A surface of exposed hydrophobic side chains bordered by polar and charged groups poses a double problem: a binder has to cover the greasy part while finding partners for the polar groups it takes out of water. The target here, an anti-sigma factor antagonist from Actinacidiphila alni, presented such a surface, mostly on helices, and the binder was a nanobody. All structures and changes in binding were computed, with nothing measured at the bench.

Target sequence: MSDHTLTVSSQPHALGATVIGVRGELDQHTAPQLHDALADAPFTPGGRVILDLAALHYCDSTGITALIAAYQLADRSGARLTLAGPREDLMRLFSVLGIDQLFVVQPTVEEAVASEGHH

Starting nanobody: QVQLVESGGGSVQAGGSLRLSCAASGSGFSIILMGWYRQAPGKQRELVAAITGDGISLYADFVKGRFTISRDNAKNTVYLQMNSLKPEDTAVYYCKAVVTYDDDPEPLYKYWGQGTQVTVSS

Numbering runs sequentially along each chain, without an antibody scheme. In the starting model, the binder's CDR2 lay against target I68, A69, Y71, Q72 and L102, its CDR3 met target V96 and L97, and its CDR1 reached target S61. Framework residues Y37 and L47 of the binder also took part. Each round began from the best design so far.

## Round 1: S57V and Y59W

Against the starting design, S57V with Y59W was predicted to bind far more weakly. In CDR2, binder S57 had hydrogen-bonded to target Q72 through both side chain and backbone, and the backbone of Y59 had bonded to target Y71. Valine lacks serine's hydroxyl, which may have mattered, but the variant could not be placed reliably and the two effects could not be separated.

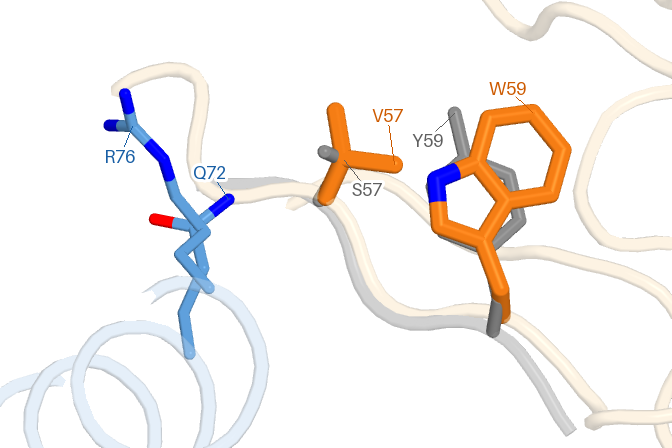
Binder S57V and Y59W near target Q72 and R76, with old side chains in gray, new ones in orange and target residues in blue. Dashes in these pictures mark polar contacts in a single prediction; the text goes by what most predictions agree on, which may be fewer bonds.

## Round 2: S57D and L108A

In the S57D and L108A mutant, predicted binding was greatly diminished. Aspartate put a charge where serine had bonded to target Q72, and alanine shortened a CDR3 leucine that had rested on target V96. Either could have been costly, and no trustworthy complex emerged to show which.

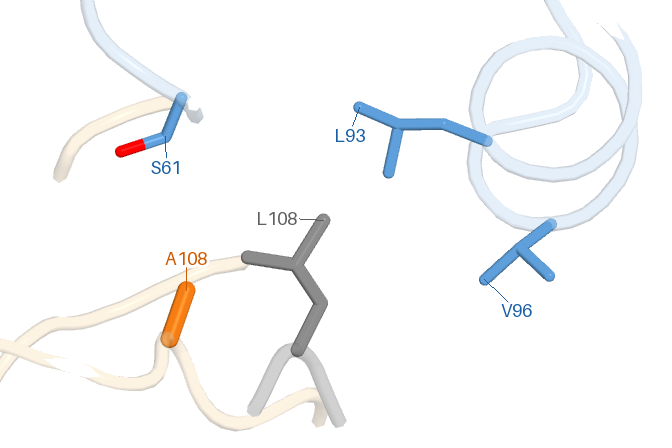
Binder L108A with target S61, L93 and V96.

## Round 3: L33G and S57T

Bearing L33G and S57T, the binder was expected to bind far less strongly, and its position on the target became uncertain. Threonine retained a hydroxyl like the one that had bonded to target Q72. Glycine removed a CDR1 side chain that had only grazed target I68, L97 and I99. These contacts alone did not explain so large a drop.

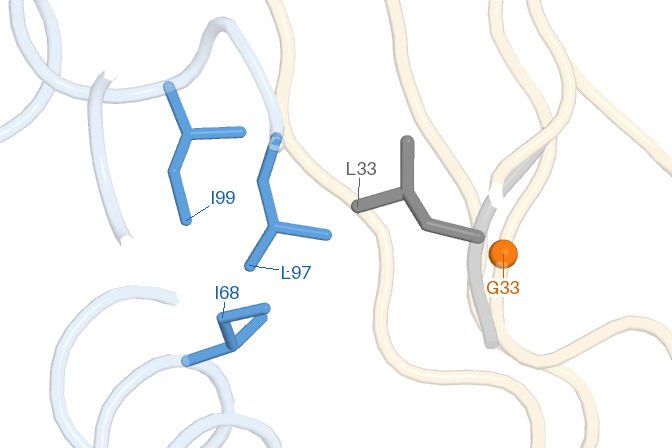
Binder L33G, laid onto the earlier design's pose, with target I68, L97 and I99.

## Round 4: L58H and Y59D

As for L58H with Y59D, the binder ended up far worse in predicted binding, with no dependable placement. Binder L58 had nestled against target I68, Y71 and L102, a nonpolar patch probably ill suited to the more polar histidine. Binder Y59 had bonded to target Y71 through its backbone, and aspartate there may have been repelled by target D75. Neither replacement could be singled out.

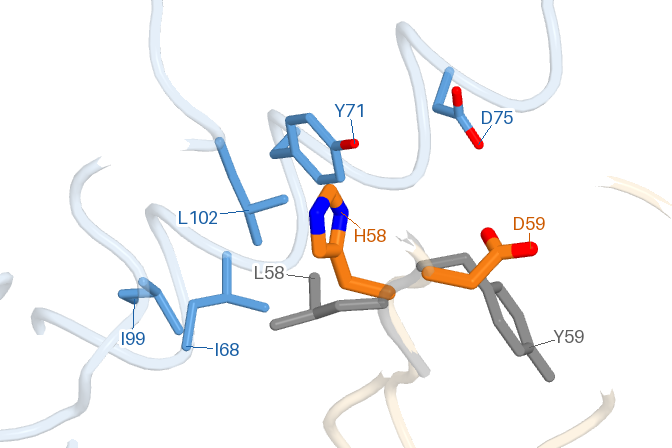
Binder L58H and Y59D, laid onto the earlier design's pose, with target I68, Y71, D75, I99 and L102.

## Round 5: L33G

L33G alone, against the still unchanged starting design, was computed to bind far more weakly, again without a reliable complex. It was therefore enough to account for round 3, leaving the effect of S57T unknown. Although the leucine had only brushed target I68, L97 and I99, its hydrophobic bulk may have supported neighbouring binder residues, and glycine may also have loosened the backbone.

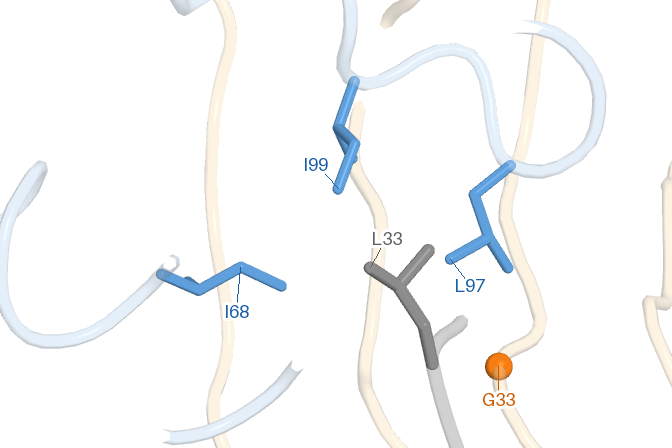
Binder L33G with target I68, L97 and I99.

## Round 6: D54S and E106D

The D54S and E106D mutant showed diminished binding in the prediction. Binder D54 had been at the edge of contact with target T65, as had binder E106 with target Y58. Such marginal contacts offered no clear explanation, and the variant's own contacts were too uncertain to read.

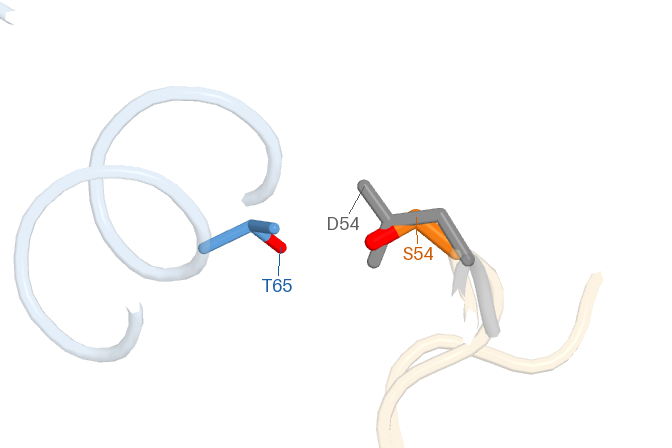
Binder D54S beside target T65.

## Round 7: D54S and L58W

Carrying D54S and L58W, the binder was predicted to hold the target far less strongly and found no convincing position on it. Tryptophan may have been too large for the space that leucine filled against target I68, Y71 and L102. However, D54S, near target T65, was shared with the previous round and could have contributed to both losses.

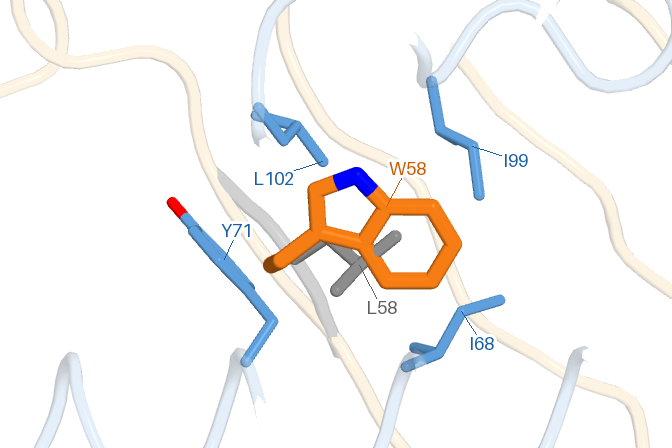
Binder L58W, laid onto the earlier design's pose, with target I68, Y71, I99 and L102.

## Round 8: K96Y

With K96Y, the binder ended up binding better in the model, and this became the best design so far. The CDR3 lysine had hydrogen-bonded to the backbone of target V96. Tyrosine bonded to the backbone of target L97 instead, while binder K110 took over the bond to V96. A neutral ring with a hydroxyl plausibly suited this hydrophobic stretch better than a charge. The gain came despite the loss of bonds from binder S57 to target Q72 and from binder Y59 to target Y71.

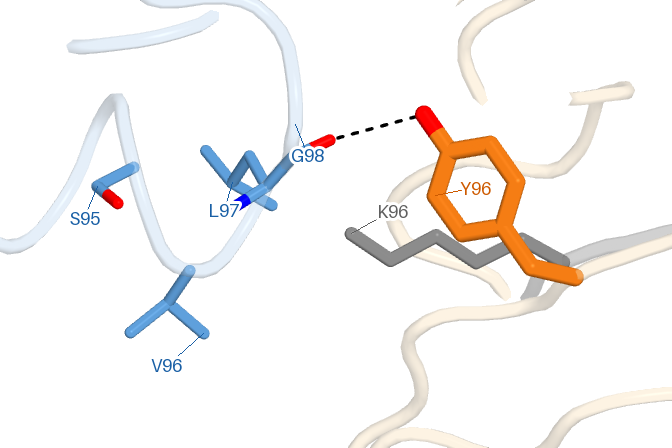
Binder K96Y with target S95, V96, L97 and G98.

## Round 9: I56Y and S57Q

Compared with the K96Y design, I56Y with S57Q gave stronger predicted binding, and both were carried forward. Binder I56 had lain on target I68, A69 and Q72, whereas tyrosine covered T65, A69 and Q72. Binder S57 had by then scarcely reached target Q72. Glutamine bonded to it through the backbone and also hydrogen-bonded to target R76, probably helped by its greater length. Binder T52 gained contact with target T65, and binder Y59 recovered its bond to target Y71. The credit belonged to the pair.

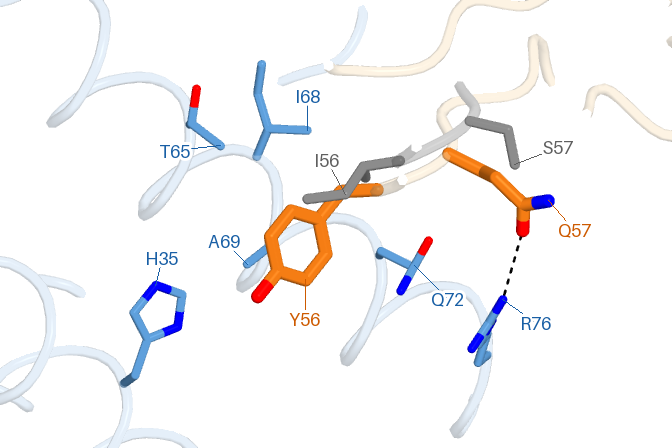
Binder I56Y and S57Q with target H35, T65, I68, A69, Q72 and R76.

## Round 10: T52V and L58V

In the T52V and L58V mutant, computed binding fell sharply, and the complex was uncertain. Binder T52 had sat against target T65 and I68, and binder L58 against target I68, Y71, I99 and L102. Valine removed a hydroxyl at the first position and shortened the reach at the second, and either change might have spoiled the fit.

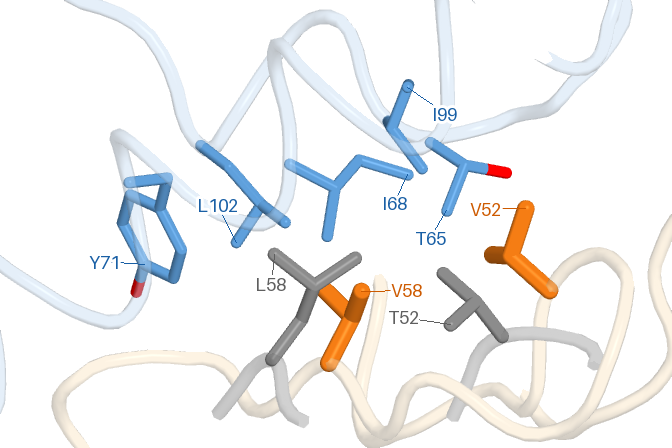
Binder T52V and L58V with target T65, I68, Y71, I99 and L102.

## Round 11: Y56R

Bearing Y56R, the binder was expected to bind less strongly. Arginine kept the contacts with target A69 and Q72, traded target T65 for I68, and added a hydrogen bond to Q72. Elsewhere, binder Q57 lost its bond to target R76, and binder L33 and T52 lost their packing against target L97 and T65, respectively. The new bond apparently did not repay the disturbance around it.

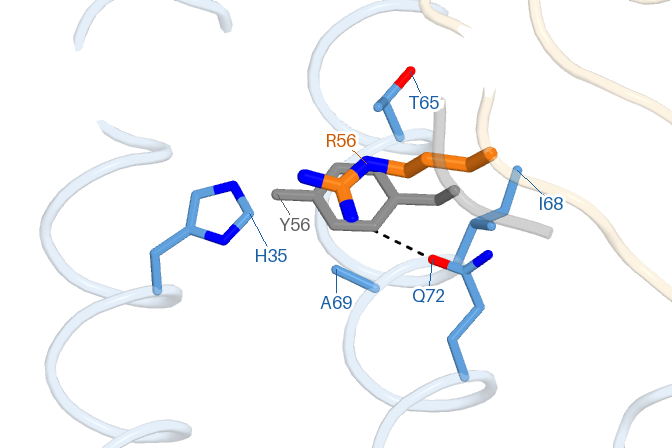
Binder Y56R with target H35, T65, I68, A69 and Q72.

## Round 12: Y59W

As for Y59W, the binder ended up with worse predicted binding. The backbone bond to target Y71 survived, and binder K64 even gained a salt bridge to target D75, so the contacts did not explain the decline. The result suggested that Y59W could have contributed to the loss in round 1.

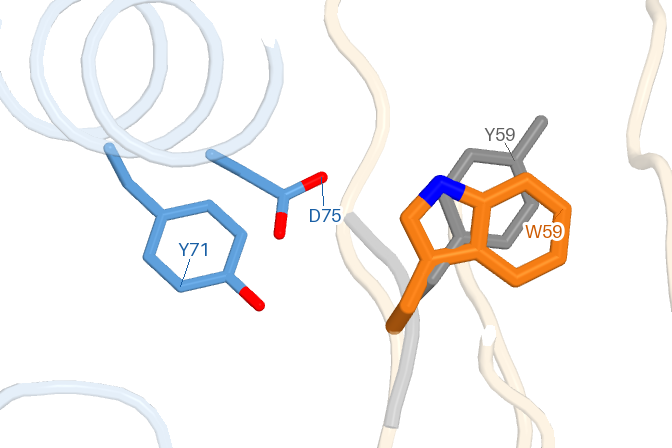
Binder Y59W with target Y71 and D75.

## Round 13: L58I

L58I was roughly equivalent to the best design so far in modelled binding, and leucine was retained. Isoleucine still met target I68 and L102 but no longer packed against Y71 or I99, and binder L47 lost its hold on target L102. A hydrophobic side chain of the same size seemed to suffice despite its different branching.

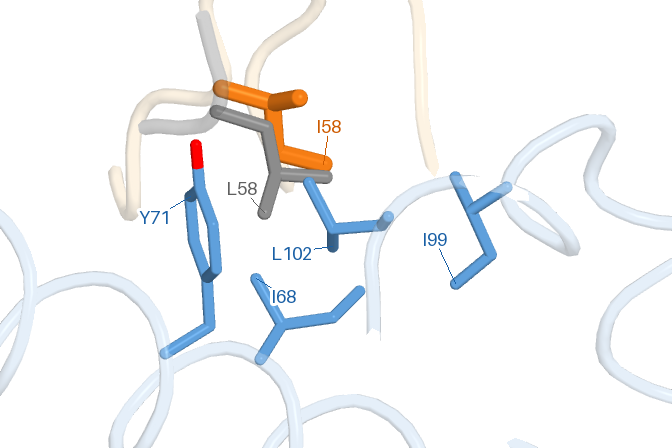
Binder L58I with target I68, Y71, I99 and L102.

## Round 14: D54T and T100E

The D54T and T100E mutant had enhanced predicted binding and became the best design so far. Binder T54, like the aspartate before it, only skimmed target T65. In CDR3, glutamate turned a faint contact with target S61 into a hydrogen bond. Binder K64 gained a salt bridge to target D75, while binder L108 lost its packing against target V96. The bond to S61 was a plausible cause, but neither replacement was tested alone.

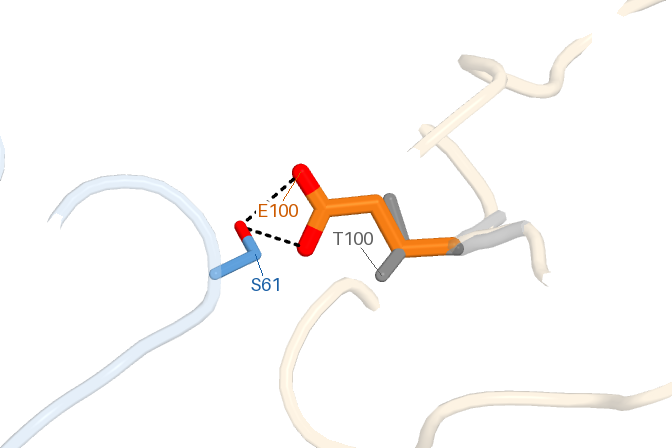
Binder T100E beside target S61.

## Round 15: L33R

With L33R, the binder was computed to bind far less strongly and could not be positioned with confidence. By this stage binder L33 rested against target L97. Arginine presumably brought a long, charged side chain into hydrophobic surroundings. Together with L33G, this suggested that the position needed nonpolar bulk.

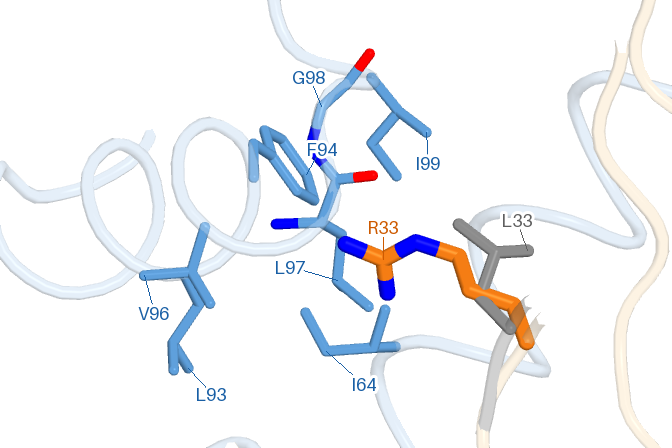
Binder L33R, laid onto the earlier design's pose, with target I64, L93, F94, V96, L97, G98 and I99.

## Round 16: T52N

As for T52N, the binder ended up binding far worse in the prediction. Threonine had packed against target I68, whereas asparagine made only glancing contact with target T65 and I68. Binder Y56 gained contact with I68, but the salt bridge from binder K64 to target D75 disappeared. Threonine's compact shape, with both a methyl and a hydroxyl, probably fitted this helix better than an amide.

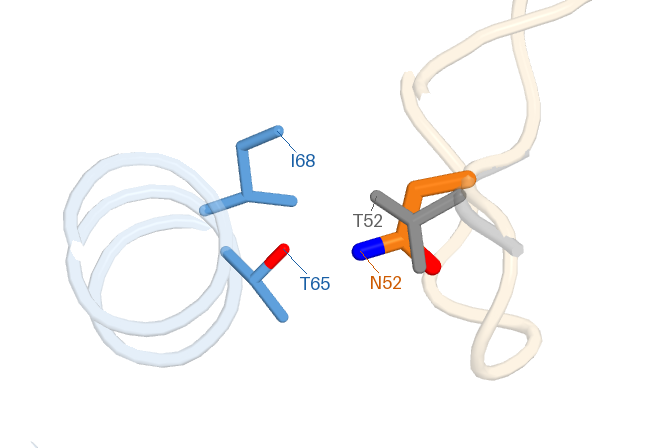
Binder T52N with target T65 and I68.

## What the predictions favored

The best design overall came from round 14 and carried D54T, I56Y, S57Q, K96Y and T100E. It was predicted to bind far better than the start, with a confidently modelled interface.

Final nanobody: QVQLVESGGGSVQAGGSLRLSCAASGSGFSIILMGWYRQAPGKQRELVAAITGTGYQLYADFVKGRFTISRDNAKNTVYLQMNSLKPEDTAVYYCYAVVEYDDDPEPLYKYWGQGTQVTVSS

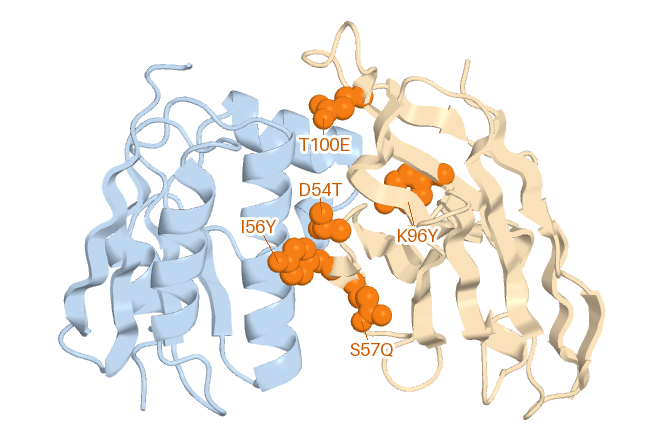
The whole final complex, with the target in pale blue, the binder in pale orange and side chains that differ from the start as orange spheres.

The predictions favored a closely fitted hydrophobic centre. Binder position 58 suited leucine or isoleucine against target I68 and L102, position 33 suited leucine against target L97, and position 52 suited threonine against target I68. Binder I32, Y37, L47 and V98 also made contacts but were never varied.

Around that centre, they favored tyrosine at binder position 96, bonding to the backbone of target L97, with binder K110 bonding to that of target V96. They also favored binder Y56 and Q57 together, the ring lying along the helix and the amide reaching target R76, and binder E100, introduced with T54, as a partner for target S61.

The changes to avoid, by these predictions, were glycine or arginine at binder position 33, asparagine at 52, arginine at 56 and tryptophan at 59. Smaller, larger or more polar residues at 58 were also suspect, though tried only in pairs. An added hydrogen bond or salt bridge did not guarantee a predicted gain, and the designs that improved all kept binder L33, T52 and L58 in place.